A nanobody against 2-amino-4-hydroxy-6-hydroxymethyldihydropteridine diphosphokinase

The surface this nanobody covers is formed mainly by two helices and the loops beside them, where exposed hydrophobic side chains lie among polar groups. It belongs to 2-amino-4-hydroxy-6-hydroxymethyldihydropteridine diphosphokinase, an enzyme of folate synthesis, here from Prevotellaceae.

Target sequence: MMHSVIISLASNHDAKQNLNEARRCLAQIFSNVKYSNELLTDPINAKRKDKYLNQLAQFESAFDAEQINSRLKAVEQQIGRTDEDRQQGIVRIDLDLLQHDEQRYHLKDWERPYVQKLLPEL

Starting nanobody: EVQLVESGGGQVETGGSLRLSCQASGSISSITFVAWFRQRPGKEREFVATIIFFFNYITYGSSVKGRFTISRDNAKSTVYLQMNSLKPEDTAVYYCYAETLTGYSWGQGTQVTVSS

Co-folded model of the target and the binder:
Amino acid sequence: MMHSVIISLASNHDAKQNLNEARRCLAQIFSNVKYSNELLTDPINAKRKDKYLNQLAQFESAFDAEQINSRLKAVEQQIGRTDEDRQQGIVRIDLDLLQHDEQRYHLKDWERPYVQKLLPEL
Amino acid sequence: EVQLVESGGGQVETGGSLRLSCQASGSISSITFVAWFRQRPGKEREFVATIIFFFNYITYGSSVKGRFTISRDNAKSTVYLQMNSLKPEDTAVYYCYAETLTGYSWGQGTQVTVSS
Repeated sequence: MMHSVIISLASNHDAKQNLNEARRCLAQIFSNVKYSNELLTDPINAKRKDKYLNQLAQFESAFDAEQINSRLKAVEQQIGRTDEDRQQGIVRIDLDLLQHDEQRYHLKDWERPYVQKLLPEL
Repeated sequence: EVQLVESGGGQVETGGSLRLSCQASGSISSITFVAWFRQRPGKEREFVATIIFFFNYITYGSSVKGRFTISRDNAKSTVYLQMNSLKPEDTAVYYCYAETLTGYSWGQGTQVTVSS
């Protein structure tokens, strides 16, 4: 059974390069991934002033939400996430499952303007 | 296009072993990963194991971890599922599944029956 999936991609460090690499990795683990345009936003946390580059993606998958999350974590690890980056507020790549069929995740993200702006592009 | 053919199913007693094979043909260089799913009687298809070629990343469903091993032989374009310590609960039709950049393919399935 194929499930409808929506994820978000975000980066505040080498963002163009890291989003490009994330898309390359996602193509190795999901089929026919459709992407929104990229959108710059200001950080919600004032710890760093770096802007985030955000993007949404949609695809169909045979996997449940746990399996999709596991695959997203593998891509994040491949691109790089260190304790030092986390302490400095550096997000090389953040990949979040937003929706699996009718189930939504990260509910506060659904209220963010960038999500609402990019969703119709899918 | 990719075609998948499973083999190696059959009957085995509890505690026994079987090795399933999934041989791929067609546009096999486009395959990014292979997975095994199974459908137990009266249940929906459930995840068993996967091997992602790009990352050399392997994961298992919780009910089979430690008992089943997925592997591949690139020279034969074949992915294997070694099933050890089989239980009656492992009785199912086992399906091979592959994805490419643009699509996916299912095999027709192979029956595994584990008797007490």

Residues are numbered sequentially along each chain, not by an antibody scheme. At the start, the binder's CDR1 lies against target Q28, I29 and F63. CDR2 spans the helices, CDR3 runs along the target loop containing S31 and N32, and framework residues F37 and F47 help cover target F63. All structures are predicted, and every outcome comes from scoring their interfaces, not from measurement. Each candidate is compared with its parent, the best design so far.

1. F54I, in CDR2, scores below the parent. The phenylalanine rests against target R24 and Q28, whereas isoleucine keeps only Q28. A shorter, branched side chain probably covers this helix less well than a flat ring. New contacts elsewhere, including binder R45 against target M1, do not compensate, and F54 stays.

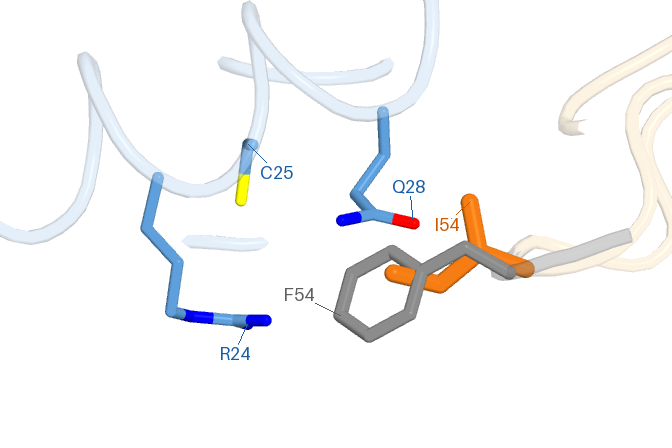
F54I beside target R24, C25 and Q28, with the old side chain in gray, the new one in orange and the target's residues in blue. Here and below, any dashes link polar atoms that lie close in one sampled model; the text goes by what most predictions agree on, which may be fewer bonds.

2. F33Y, in CDR1, brings a large predicted loss. The parent's ring sits against target I29 and F63, but with tyrosine the complex can no longer be modelled with confidence. The added hydroxyl may lack both room and a polar partner in this hydrophobic spot. The mutation is discarded.

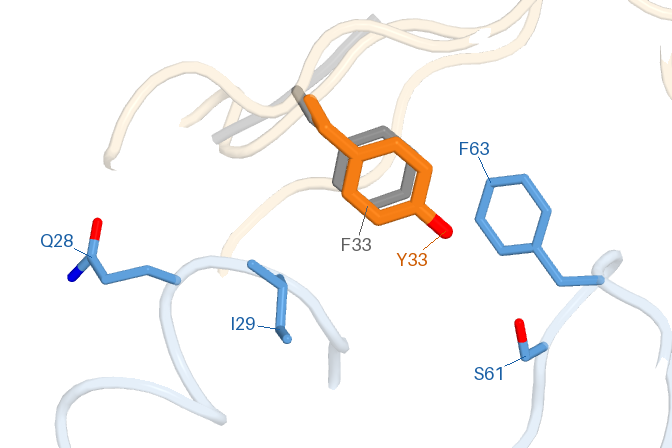
F33Y with target Q28, I29, S61 and F63.

3. F55M, in CDR2, scores level with the parent. Phenylalanine bridges the helices, touching target C25, I29, V75 and Q78, while methionine meets only A74 and Q78. A long, flexible, nonpolar side chain seems an adequate substitute despite its narrower footprint. With no advantage to the change, F55 remains.

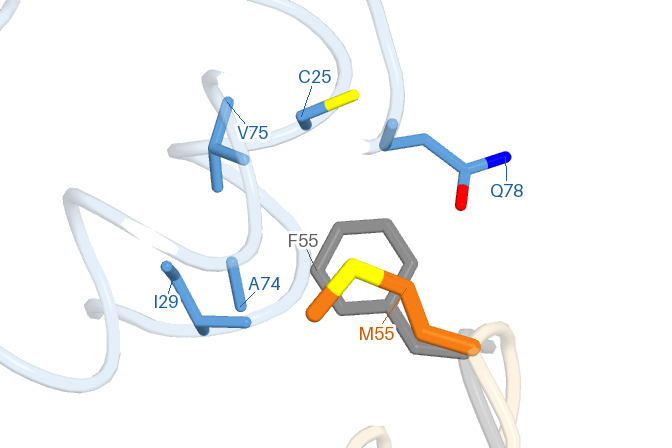
F55M among target C25, I29, A74, V75 and Q78.

4. F55S, at the same position, scores far below the parent. No reliable binding arrangement emerges, so the serine's contacts cannot be described. Being small and polar, it is presumably unable to replace the ring's cover over target C25, I29 and V75. The parent is kept.

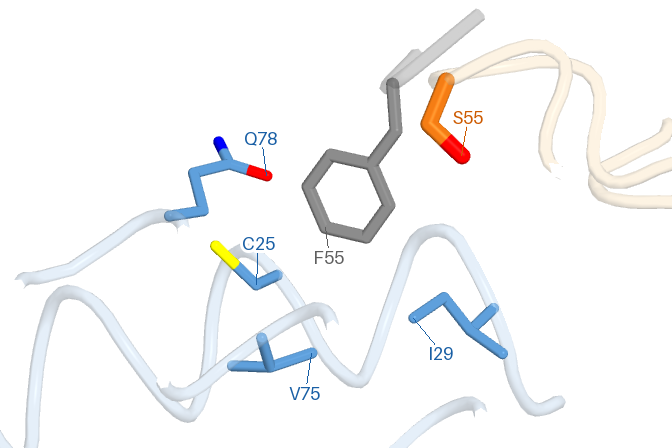
F55S with target C25, I29, V75 and Q78.

5. Y97F, at the base of CDR3, gives a large predicted loss. The tyrosine lies against target A62, and removing its hydroxyl leaves the binder's placement uncertain. That hydroxyl makes no evident hydrogen bond to the target in the parent, so the contacts do not explain the result. Y97 is retained.

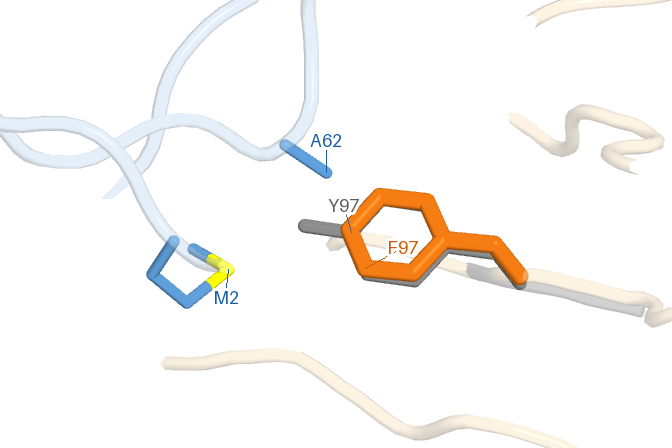
Y97F near target M2 and A62.

6. With Y57G, in CDR2, the candidate scores far below the parent and is dropped. The tyrosine hydrogen-bonds to target S70 and leans on A74, while the glycine variant has no dependable position on the target. Glycine both removes these contacts and makes the backbone more flexible, and either effect could contribute.

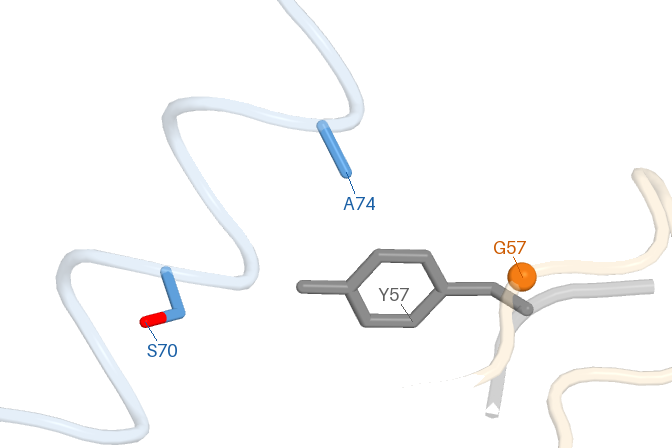
Y57G beside target S70 and A74.

7. F55I produces a large predicted loss. The ring's contacts across the two helices give way to a complex too uncertain to interpret. Since methionine is tolerated here, hydrophobicity alone appears insufficient. Isoleucine branches next to the backbone and may lack the reach or shape to settle between the helices. F55 again stays.

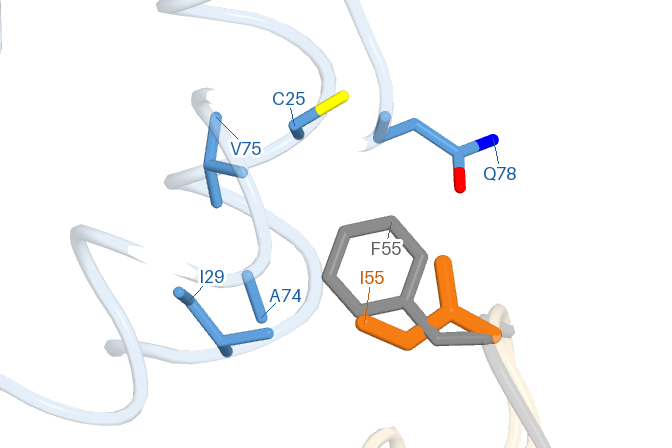
F55I among target C25, I29, A74, V75 and Q78.

8. L101P, in CDR3, scores far above the parent. Leucine touches target A27 and forms a backbone-to-backbone hydrogen bond with N32. Proline gives up the A27 contact but keeps the bond. Because its ring restricts backbone rotation, it may hold CDR3 in a shape suited to the target loop, although the contacts alone do not account for the gain. This candidate becomes the parent.

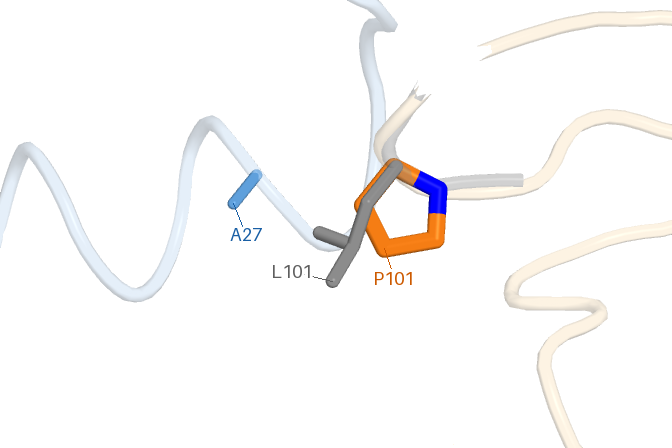
L101P next to target A27.

9. F33V yields a predicted gain. Valine reaches target I29 and F63 just as phenylalanine does, but with less bulk. CDR2 adjusts as well: binder I52 meets target R71, binder F54 picks up C25, and binder F55 trades C25 for A74. Binder E99 loses its hydrogen bond to the backbone of target S31. The smaller residue plausibly lets the neighboring loop seat better, which also fits the loss with the larger tyrosine. V33 is carried forward with P101.

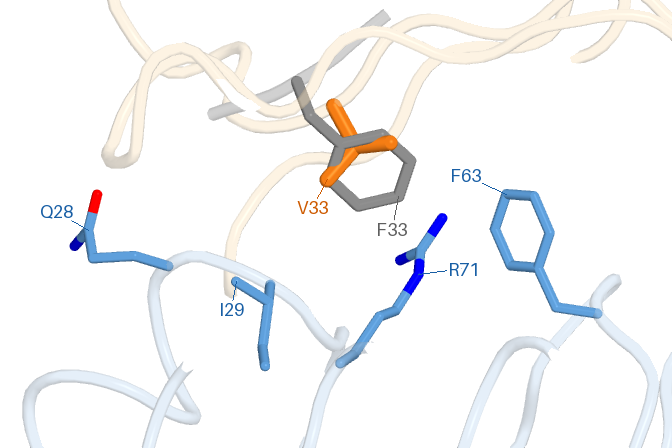
F33V with target Q28, I29, F63 and R71.

10. G103S, in CDR3, leaves the score essentially unchanged. Glycine and serine both hydrogen-bond to target S31 through their own backbone, so the small added side chain appears neither to help nor to obstruct. The parent keeps G103.

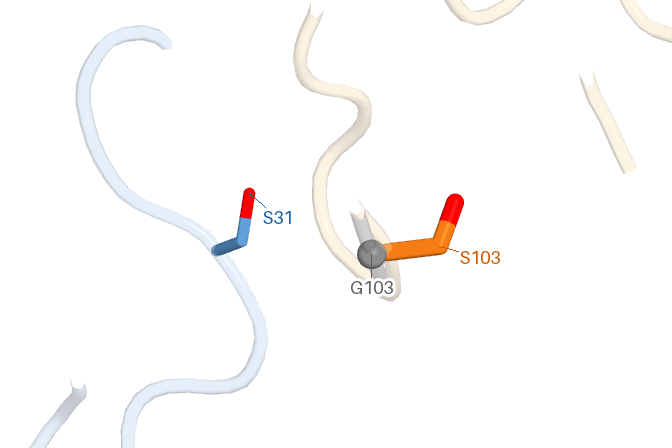
G103S beside target S31.

11. Y104T, in CDR3, scores on a par with the parent. Tyrosine rests on target M2, while threonine only grazes M2 and S31, and binder F54 gains a contact with target R24. The aromatic ring seems dispensable at this part of the interface, but replacing it offers no benefit, and Y104 stays.

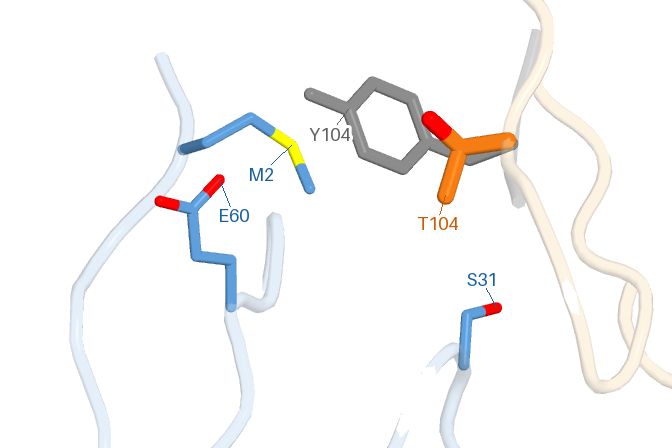
Y104T near target M2, S31 and E60.

12. Y57Q scores above the parent. By this stage the tyrosine only brushes target S70, and glutamine makes no lasting contact with the target. The differences lie elsewhere: binder F54 adds target I29 and Q78, and binder Y97 adds M2, while binder R45, F55 and E99 lose their links to M1, Q78 and S31, respectively. The benefit is probably indirect, with glutamine removing a little-used ring without loosening the backbone as glycine might. Q57 joins V33 and P101 in the parent.

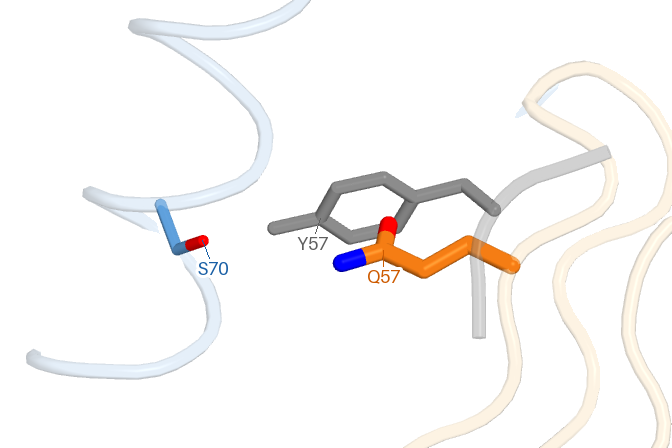
Y57Q beside target S70.

13. F55W brings neither a predicted gain nor a loss. Tryptophan retains the contacts with target I29, A74 and V75, extends to R71 and hydrogen-bonds to Q78. The site seems to have room for a larger ring, in keeping with a preference for long, largely nonpolar side chains, yet the extra contacts earn nothing. F55 is kept.

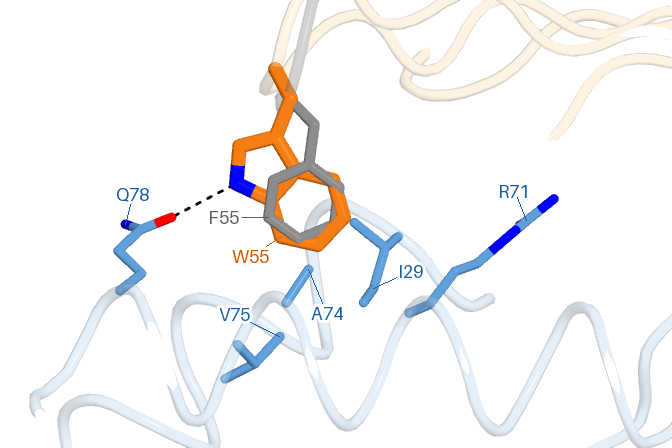
F55W among target I29, R71, A74, V75 and Q78.

14. T100R, in CDR3, scores about the same as the parent. Its backbone hydrogen bond to target S31 survives, which may be why a long, charged side chain is tolerated. Binder P101 now touches target A27, and the backbone of binder T102 bonds to N32, without a clear benefit. The mutation is not adopted.

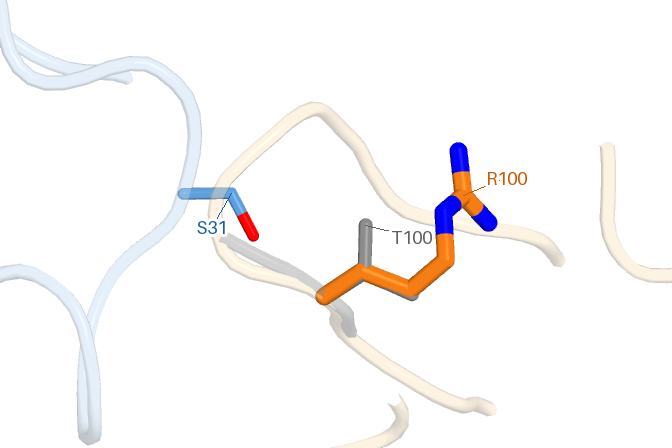
T100R next to target S31.

15. I52D, in CDR2, results in a predicted loss. Isoleucine lies against target R71. Aspartate could in principle pair with that arginine, but it forms no salt bridge in the model and merely skims I29. Binder T50 and Q57 gain hydrogen bonds to target R71 and S70, while other contacts disappear, including binder F54 with Q78 and binder Y104 with E60. Placing a charge where nonpolar packing serves is the likely cost, and I52 remains.

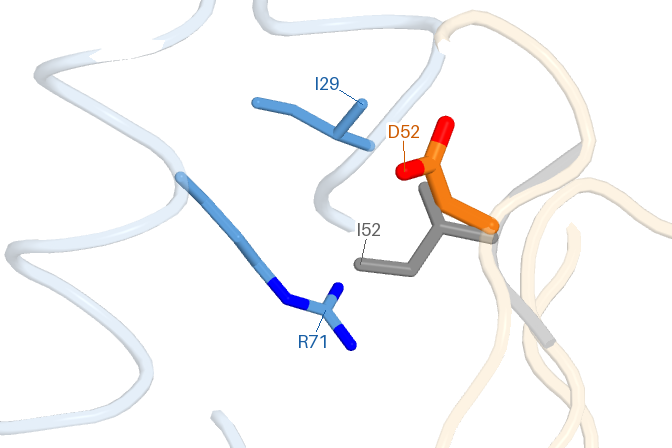
I52D with target I29 and R71.

16. V33F, which restores the starting residue, scores far below the parent. Both side chains touch target I29 and F63, so the visible difference lies around them. Binder E99 recovers its hydrogen bonds to S31 and binder F55 returns to Q78, but binder F54 loses I29 and Q78, and binder Y97 loses M2. Bulk at position 33 appears to disturb packing that matters more than the recovered bonds. V33 stays.

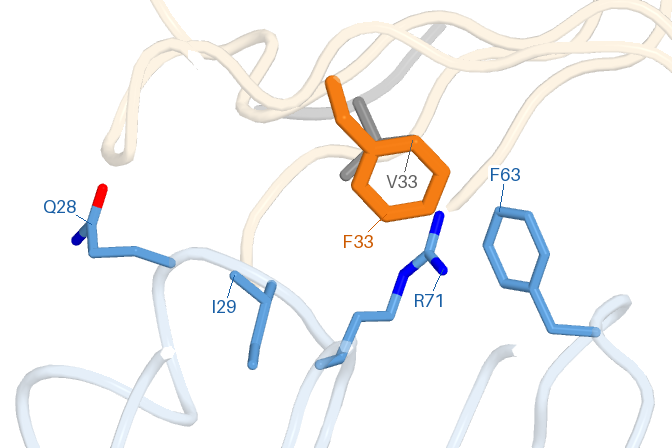
V33F with target Q28, I29, F63 and R71.

17. Y104I makes no appreciable difference to the score. Isoleucine keeps the contact with target M2 but cannot supply the hydrogen bond that tyrosine makes to E60 in this parent. Binder Y97 and W106 also leave M2, while binder E99 and T102 gain hydrogen bonds to S31 and N32. As with threonine, the position looks permissive. The parent stands.

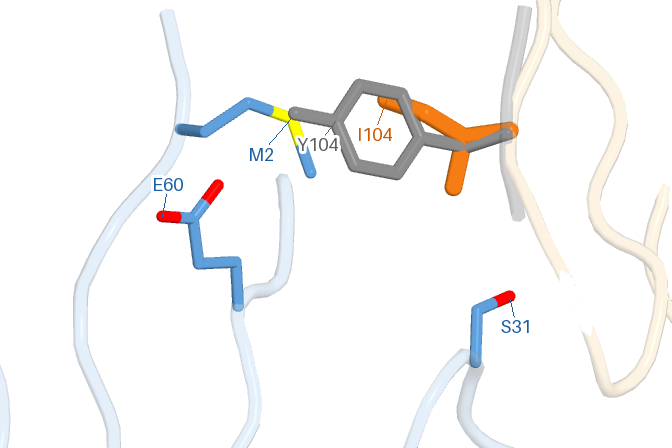
Y104I near target M2, S31 and E60.

18. T100S scores even with the parent. Removing the methyl group preserves the backbone hydrogen bond to target S31, and binder P101 gains a contact with A27. Together with the arginine result, this suggests that position 100 contributes chiefly through its main chain. T100 is retained.

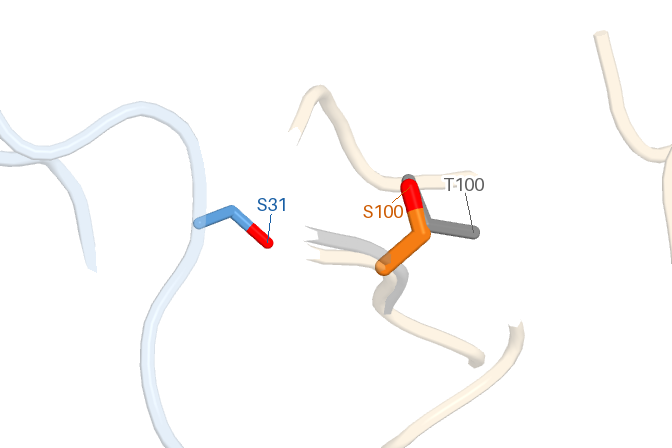
T100S next to target S31.

The best design overall is candidate 12, which carries F33V, Y57Q and L101P. It scores far above the starting nanobody, and its interface is predicted with confidence.

Final sequence: EVQLVESGGGQVETGGSLRLSCQASGSISSITVVAWFRQRPGKEREFVATIIFFFNQITYGSSVKGRFTISRDNAKSTVYLQMNSLKPEDTAVYYCYAETPTGYSWGQGTQVTVSS

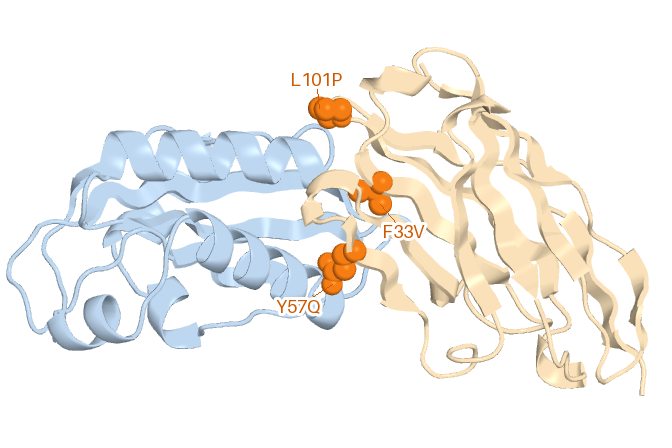
The whole final complex, with the target in pale blue, the binder in pale orange and the side chains changed by F33V, Y57Q and L101P as orange spheres.

The predictions favor a binder that covers target I29 and F63 with closely fitted nonpolar side chains. Binder position 33 does best with compact valine, which joins A35, F37, F47, T50 and Y97 around target F63. Across the helices, the preference is for isoleucine over aspartate at binder position 52, phenylalanine over isoleucine at 54, and a hydrophobic residue with reach at 55, whether phenylalanine, methionine or tryptophan. Position 97 favors tyrosine over phenylalanine for reasons that remain unclear, and 57 favors glutamine even without a steady contact.

Along target S31 and N32, modelled recognition rests on backbone hydrogen bonds from binder positions 100, 101 and 103. Proline is strongly favored at 101, while 100, 103 and 104 accept the substitutions tried. The predictions argue against aromatic bulk at 33, aspartate at 52, serine or isoleucine at 55 and glycine at 57, and they do not consistently reward an added hydrogen bond.